Mutating a nanobody against V-type ATP synthase subunit F

The target is subunit F of a V-type ATP synthase from the bacterial candidate phyla, or possibly one domain of it. The site in question combines helices, strands and loops, and has both polar and nonpolar side chains.

Target sequence: MRIGILGDNKSVLAFGALGVETFGVSGQNELLEAIQKIKAMDFVILLITEDIAQNYEQTIRDLFQETLPACLVIPGVNKDSSKAKEGLKKILERALGSENFIN

Starting nanobody (VHH): EVQLVESGGGLVKPGGSLRLSCAASGFRISFFRMAWFRQAPGKEREFVSKIDVFGETDYADSVKGRFTISRDNAKNSLYLQMNSLRAEDTAVYYCARIRKYGPTESLIWGQGTLVTVSS

Computed backbone of the complex, before any changes:
Amino acid sequence: MRIGILGDNKSVLAFGALGVETFGVSGQNELLEAIQKIKAMDFVILLITEDIAQNYEQTIRDLFQETLPACLVIPGVNKDSSKAKEGLKKILERALGSENFIN
Amino acid sequence: EVQLVESGGGLVKPGGSLRLSCAASGFRISFFRMAWFRQAPGKEREFVSKIDVFGETDYADSVKGRFTISRDNAKNSLYLQMNSLRAEDTAVYYCARIRKYGPTESLIWGQGTLVTVSS
């Protein structure tokens, strides 16, 4: 299962320590570049920090169109990266642990 | 164009159930906090329930245990399951989108759907 994180640079740096692929965004140009890369890759799930999701919702929807991977909005790293990492682990455990997969 | 369209309202007897739907267009509901509000005749619009982007729910005390908010991100739709309905639940029910990030918190409203609970 290939999981990517699209988010602000501070958040993706912190979450990258968990071993997921990261795409940092500080503005529209970086978002366009990240989306082009993500479309060229086989992500199953794309995690998006809440600020990026809300600030760029229309742009993300327009650029991915009907090819958007499964998206899950997550909290970003505001002032406490340890709390944000713990929260992300719980979100992933709930999402992945609530589904039955046959390999 | 951003739109929210509520449906599923109607006349129901006390103790009955209704399921309200809110179809969203022009944006993805999974990116925003979503809510239900209601307004009885001659009263102010009041909070009913909300669901945040992480799936956590909250309810007004008057509806806890009877109403359940949910959403289906694939259908871009928000729902309110209303059980054990009472006469005081009679109101126009509104779907709302809440933007948390930006210069100010803001709301976008639907047109509303009427729920009447009557013997």
């Amino acid at each position: 299962m290939r999981i990517g994180i699209l988010g602000d640079n501070k958040s993706v740096l912190a979450f990258g320590a968990l071993g997921v692929e990261t795409f940092g965004v500080s503005g529209q140009n970086e978002l366009l570049e990240a989306i082009q890369k993500i479309k060229a890759m086989d992500f199953v799930i794309l995690l998006i920090t809440e600020d990026i999701a809300q600030n760029y919702e229309q742009t993300i929807r327009d650029l991915f169109q009907e090819t958007l991977p499964a998206c899950l909005v997550i909290p970003g790293v505001n002032k406490d990266s340890s709390k944000a990492k713990e929260g992300l682990k719980k979100i992933l455990e709930r999402a992945l642990g609530s589904e039955n997969f046959i390999n | 164009e951003v739109q929210l369209v509520e449906s599923g309202g109607g006349l129901v007897k006390p103790g009955g159930s209704l399921r309200l739907s809110c179809a969203a267009s022009g944006f993805r509901i999974s990116f925003f906090r979503m809510a239900w509000f209601r307004q009885a005749p001659g009263k102010e619009r009041e909070f009913v329930s909300k669901i945040d982007v992480f799936g956590e729910t909250d309810y007004a005390d008057s509806v806890k245990g009877r109403f359940t908010i949910s959403r289906d991100n694939a259908k871009n739709s928000l729902y309110l399951q209303m059980n054990s309905l009472r006469a005081e639940d009679t109101a126009v029910y509104y779907c709302a989108r809440i933007r948390k990030y930006g210069p100010t918190e803001s709301l976008i409203w639907g047109q509303g759907t009427l729920v009447t609970v009557s013997s």

All structures and binding effects described here are computed predictions, not measurements. Numbering runs sequentially along each chain and follows no antibody scheme. Each candidate mutates the working design, meaning the best nanobody so far, and is compared with it.

The first candidate has threonine in place of Val53, in CDR2. The starting nanobody cannot be placed reliably on the target, so the valine has no contacts to describe. Predicted affinity is higher, and this becomes the working design. Thr53 rests against target Val73 and hydrogen bonds to its backbone. Threonine is shaped like valine but carries a hydroxyl, which probably gives the loop a specific anchor.

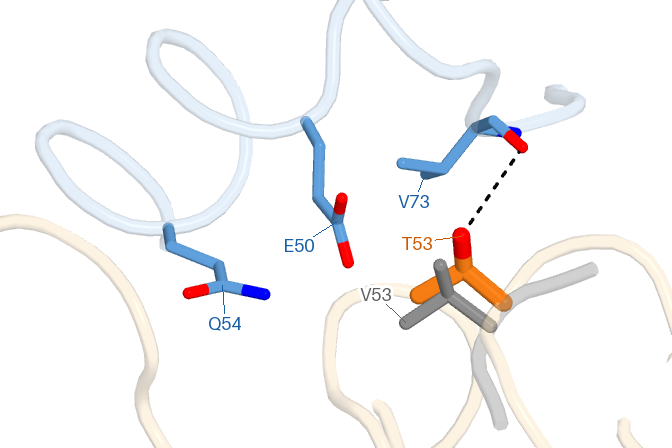
Threonine (orange) in place of Val53 (gray), with target Glu50, Gln54 and Val73 in blue. These views use one predicted model apiece and draw its polar contacts as dashes; a bond that most other predictions lack is treated as absent in the text.

Next comes leucine in place of Thr53, the residue bonded to the backbone of target Val73. Predicted affinity is lower, so threonine stays. No dependable binding arrangement emerges. Leucine, like valine, has no hydroxyl, which supports the idea that the hydrogen bond matters.

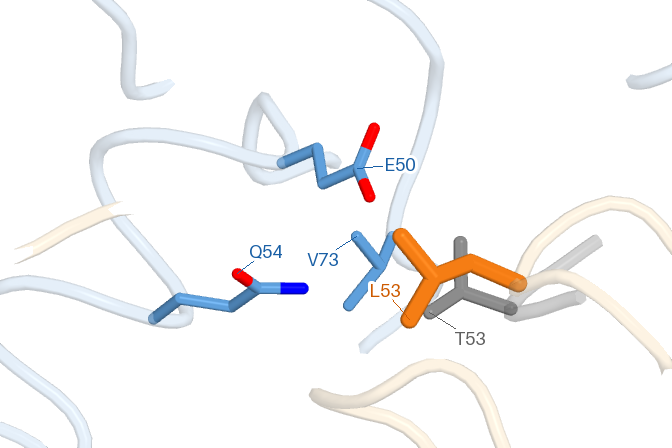
Leucine in place of Thr53, near target Glu50, Gln54 and Val73.

In CDR1, glutamine goes in place of Gly26, whose backbone hydrogen bonds to target Arg61. Predicted affinity is about the same, and the mutation is not kept. The bond persists, as one made by the backbone can, while binder Phe54 trades target Ile91 for Ile74.

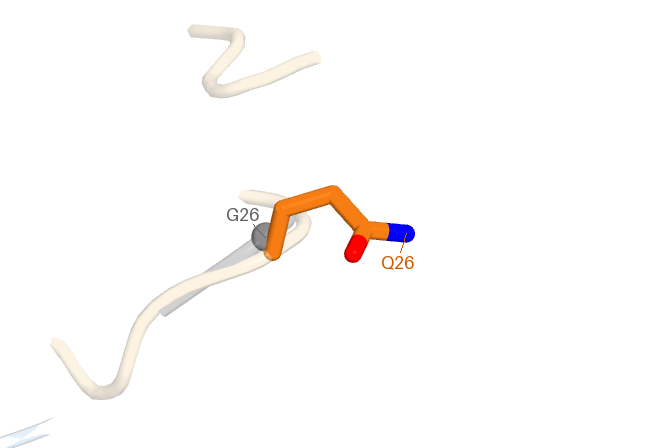
Glutamine in place of Gly26, with no target residue close enough to draw.

Valine in place of Phe31 alters a CDR1 residue that lies against target Ile48, Ala53, Glu57, Ile60 and Val73. This candidate has much lower predicted affinity and is dropped. The model no longer settles on a complex, probably because valine is too short to fill the largely nonpolar space between helix and strands.

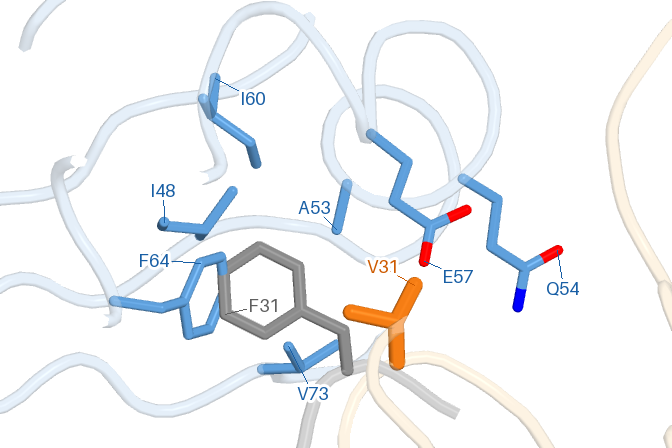
Valine in place of Phe31, among target residues including Ile48, Ala53, Glu57, Ile60 and Val73.

One position along, tryptophan is tried in place of Phe32, which touches target Gln54 and Glu57. Predicted affinity comes out higher, and Trp32 joins the working design. It still leans on Gln54 and now hydrogen bonds to Glu57, so the indole NH is the likely advantage. Elsewhere, binder Phe31 gains a backbone hydrogen bond to target Gln54, and binder Arg99 reaches target Gln54 and Asn55. Binder Gly26 loses its bond to target Arg61, and binder Arg28 and Phe31 part from target Leu68 and Ile48, respectively.

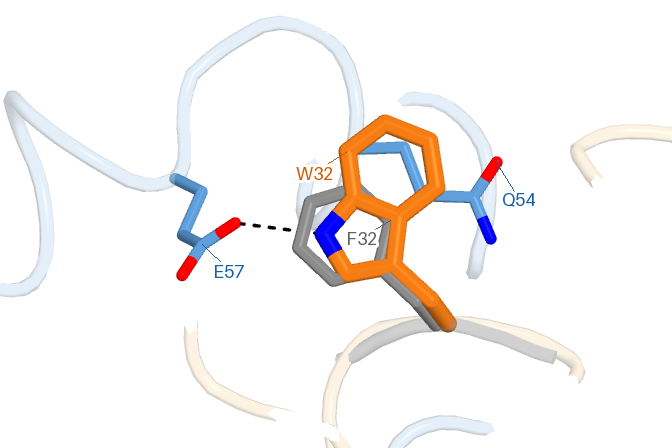
Tryptophan in place of Phe32, beside target Gln54 and Glu57.

Another candidate puts histidine in place of Phe31, which now touches target Ala53, Glu57, Ile60 and Val73 and bonds through its backbone to Gln54. Predicted affinity is far lower, and phenylalanine remains. The nanobody has no reliable placement. A ring alone seems insufficient when it is smaller and more polar.

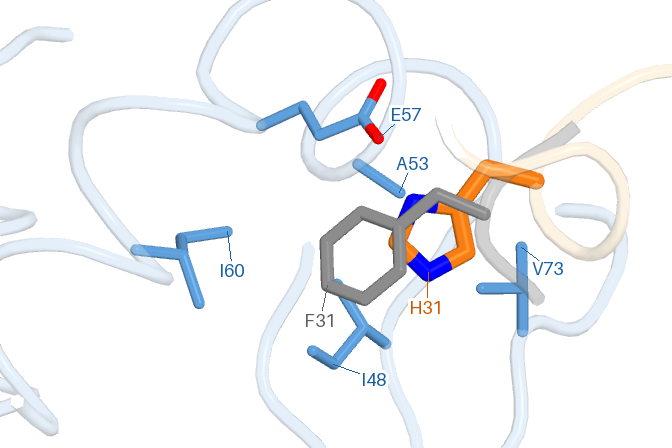
Histidine in place of Phe31, with target Ile48, Ala53, Glu57, Ile60 and Val73.

In CDR3, asparagine goes in place of Arg99, which lies along target Gln54 and hydrogen bonds to Asn55. Predicted affinity hardly moves, so the working design keeps arginine. Asn99 only grazes Gln54, suggesting that the arginine's contacts contribute little.

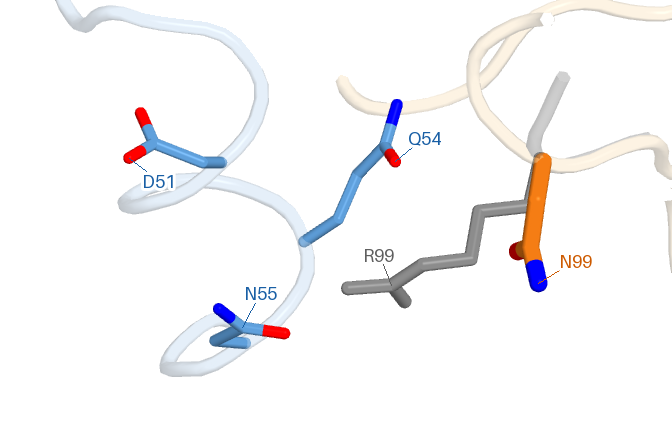
Asparagine in place of Arg99, near target Asp51, Gln54 and Asn55.

Aspartate in place of Ser30 changes a CDR1 residue in contact with target Ile102. The result is higher predicted affinity, and Asp30 is carried forward. It leaves Ile102 and merely brushes target Val73, so the contacts do not explain the gain.

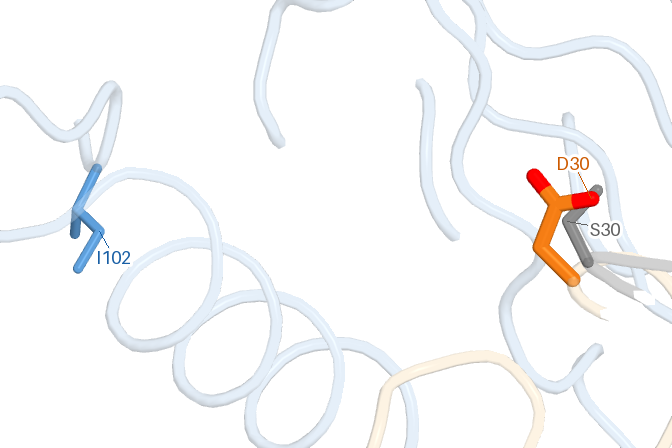
Aspartate in place of Ser30, with target Ile102.

Threonine is then put in place of Arg33, the CDR1 residue that forms a salt bridge with target Glu50. Predicted affinity is much lower, and the mutation is discarded. No convincing complex forms in the model. A short, neutral side chain cannot make that charge pair, which may help orient the nanobody.

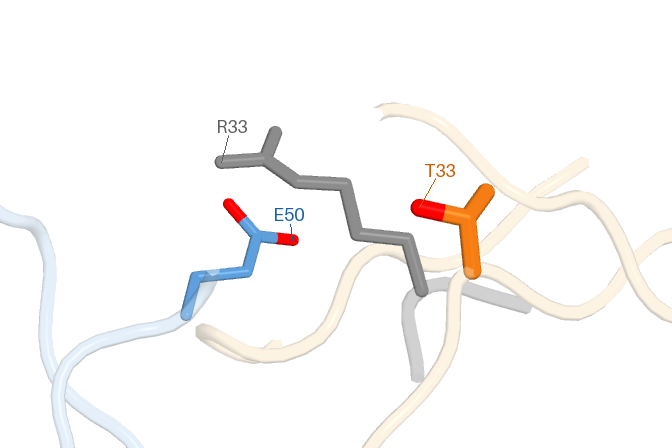
Threonine in place of Arg33, with target Glu50.

One candidate combines isoleucine in place of Asp30 with asparagine in place of Arg99. The aspartate only skims target Val73, while the arginine now hydrogen bonds to target Gln54 and Asn55. Predicted affinity is lower for the pair, and neither is kept. Ile30 meets target Ile102, and Asn99 has no lasting contact. Binder Phe54 picks up target Leu72 and binder Tyr101 picks up target Glu50 and Asp51, but binder Phe31 loses target Val73. Since Asn99 was neutral earlier, suspicion falls on position 30, although that test used a different working design.

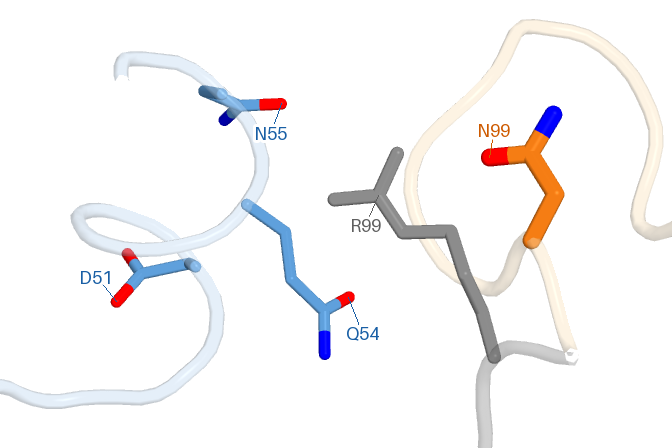
Asparagine in place of Arg99 in the double mutant, with target Asp51, Gln54 and Asn55.

Glutamate in place of Arg33 reverses the charge of the residue paired with target Glu50. Predicted affinity is far lower, so arginine stays. The model finds no trustworthy placement. The two acids may repel, but neutral threonine also fares badly, so the lost salt bridge is the simpler explanation.

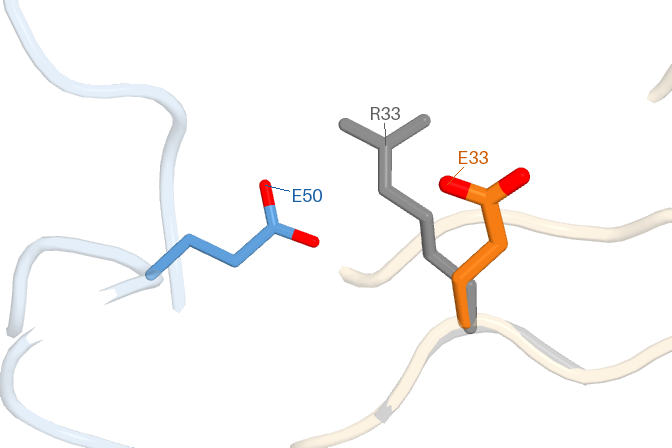
Glutamate in place of Arg33, laid onto the earlier design's pose beside target Glu50.

Methionine is tried in place of Gly26, by now only in faint contact with target Arg61. There is no real change in predicted affinity, and glycine is retained. Methionine makes the same faint contact. Together with the glutamine result, this suggests a position at the edge of the site.

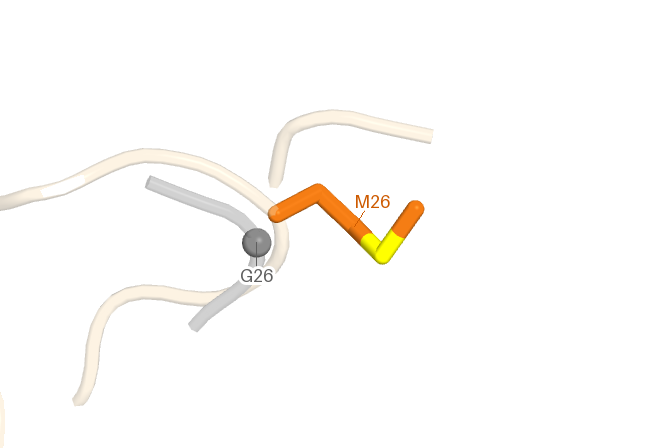
Methionine in place of Gly26, with no target residue near enough to show.

Back in CDR2, isoleucine goes in place of Phe54, which sits against target Pro75 and Ile91. Predicted affinity is higher, and the working design takes Ile54. It keeps both contacts and adds target Ile74. Binder Phe31 also gains target Cys71, while binder Arg99 loses its hydrogen bond to target Gln54. A compact, branched side chain probably fits this nonpolar patch better than a flat ring.

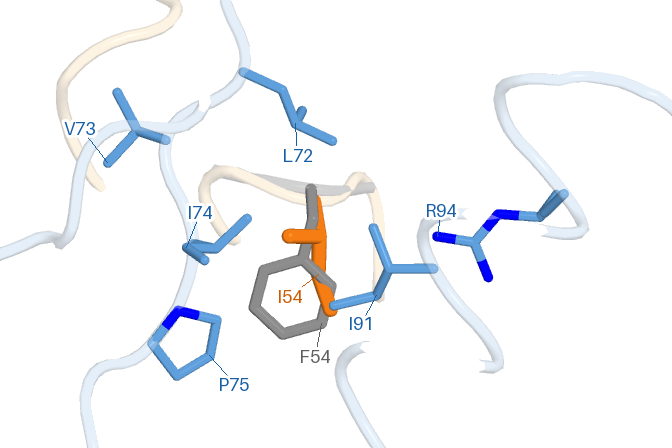
Isoleucine in place of Phe54, among target Leu72, Val73, Ile74, Pro75, Ile91 and Arg94.

The next candidate has tryptophan in place of Phe31, which contacts target Ala53, Glu57, Cys71 and Val73 and has its backbone bond to Gln54. Predicted affinity is essentially unchanged, and the candidate is not adopted. Trp31 preserves those contacts and extends to target Ile48 and Ile60. The pocket apparently has room for it, but extra contact need not bring a gain.

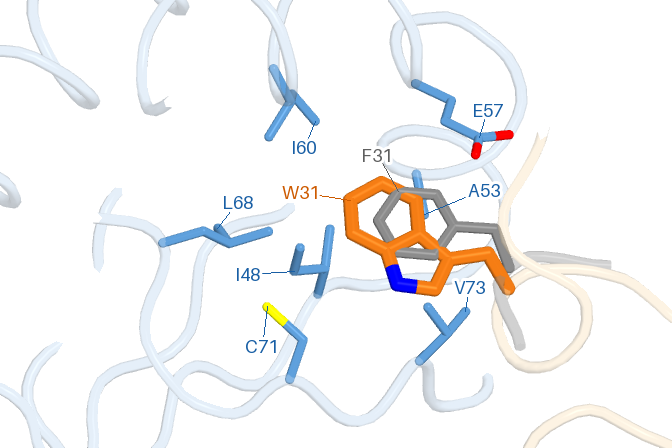
Tryptophan in place of Phe31, with target residues including Ile48, Ala53, Glu57, Ile60, Cys71 and Val73.

Threonine in place of Arg28, in CDR1, is then paired with tryptophan in place of Phe31. Arg28 lies against target Arg61 and bonds through its backbone to target Glu57, while Phe31 occupies the pocket just described. Together they give higher predicted affinity, and both are kept. Thr28 retains the arginine's contacts and adds hydrogen bonds to Glu57 and Arg61. Trp31 sits as it does alone and also touches Arg61. Because tryptophan alone is neutral, the gain likely comes from Thr28, perhaps in concert with it. Removing a positive charge beside Arg61 may also help.

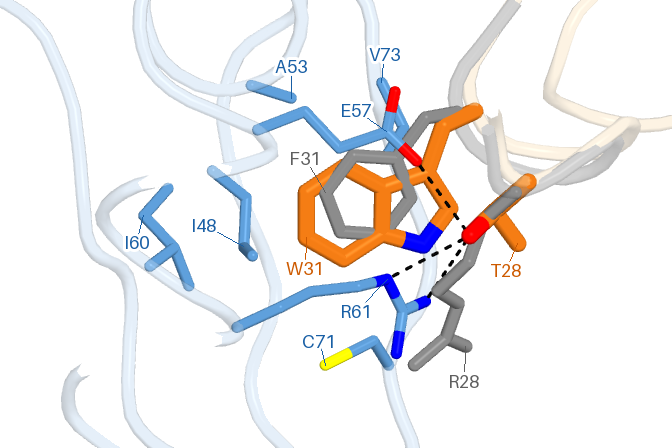
Threonine in place of Arg28 and tryptophan in place of Phe31, with target residues including Ile48, Glu57, Ile60 and Arg61.

Arginine in place of Trp32 replaces the ring that rests on target Gln54 and hydrogen bonds to Glu57. Predicted affinity is much lower, and tryptophan stays. No reliable complex is found, even though arginine could in principle pair with Glu57. Both phenylalanine and tryptophan support a modelled complex, so an aromatic face seems more important here than opposite charge.

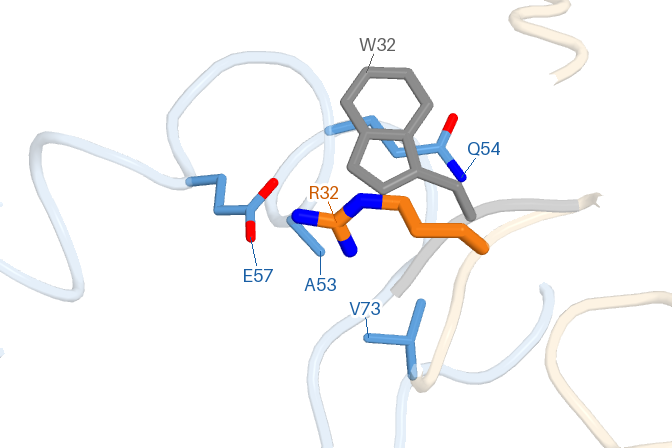
Arginine in place of Trp32, laid onto the earlier design's pose with target Ala53, Gln54, Glu57 and Val73.

Tyrosine goes in place of Asp58, a CDR2 residue with no consistent target contact. Predicted affinity stays level, and aspartate is retained. Tyrosine finds no steady partner either, presumably because the position lies outside the interface.

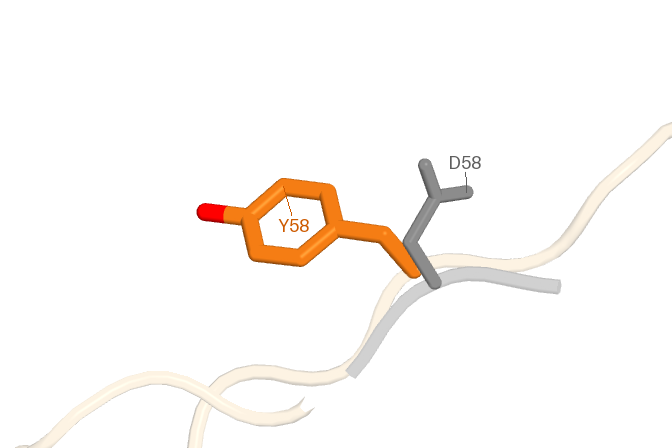
Tyrosine in place of Asp58, with no target residue within drawing range.

Tyrosine in place of Trp31 changes the side chain that spans target Ile48, Ala53, Glu57, Ile60, Arg61, Cys71 and Val73. Predicted affinity is far lower, so tryptophan remains. Tyr31 holds on to Ala53, Glu57, Val73 and the backbone bond to target Gln54 but loses the rest, and binder Thr28 no longer presses against Arg61. Since the similarly sized phenylalanine is tolerated, the likely trouble is a hydroxyl in nonpolar surroundings.

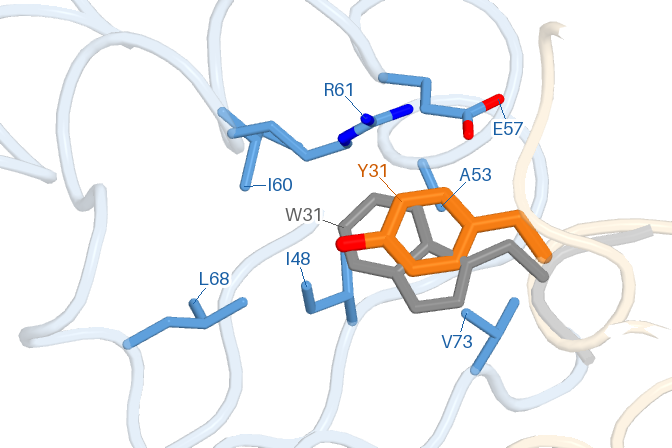
Tyrosine in place of Trp31, with target residues including Ile48, Ala53, Glu57, Ile60, Arg61 and Val73.

The best design overall carries the mutations Thr28, Asp30, Trp31, Trp32, Thr53 and Ile54. Its predicted affinity is much higher than that of the starting nanobody, and its interface is modelled with moderate confidence.

Final sequence: EVQLVESGGGLVKPGGSLRLSCAASGFTIDWWRMAWFRQAPGKEREFVSKIDTIGETDYADSVKGRFTISRDNAKNSLYLQMNSLRAEDTAVYYCARIRKYGPTESLIWGQGTLVTVSS

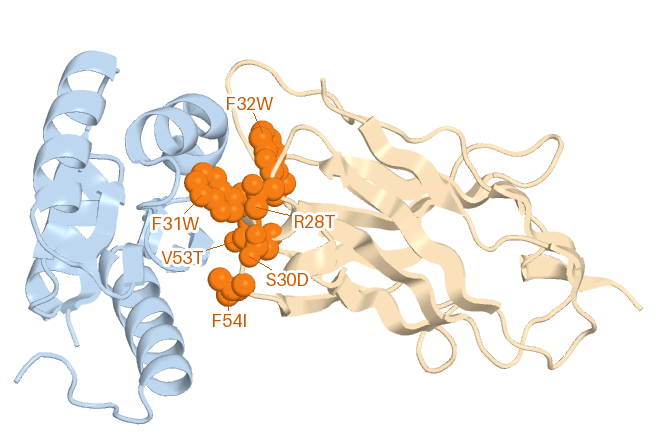
The whole final complex, with the target pale blue, the nanobody pale orange and the side chains that differ from the start as orange spheres.

The predictions favor an interface carried mainly by CDR1. Binder position 31 wants a large hydrophobic ring, phenylalanine or tryptophan, between the target's helix and strands. Position 32 does best with tryptophan against target Gln54 and Glu57, and position 33 with arginine facing target Glu50. Threonine at 28, tested only alongside Trp31, supplies hydrogen bonds to target Glu57 and Arg61, and aspartate is favored at 30 for unclear reasons. In CDR2, the preference is for threonine at 53, bonding to the backbone of target Val73, and isoleucine at 54, which in the final model meets target Leu72, Ile74 and Ile91.

The single mutations tried at binder positions 26, 58 and 99 make little difference. What the predictions say to avoid is a small or polar side chain at 31, tyrosine included, arginine at 32, loss of the positive charge at 33, and a purely aliphatic residue at 53.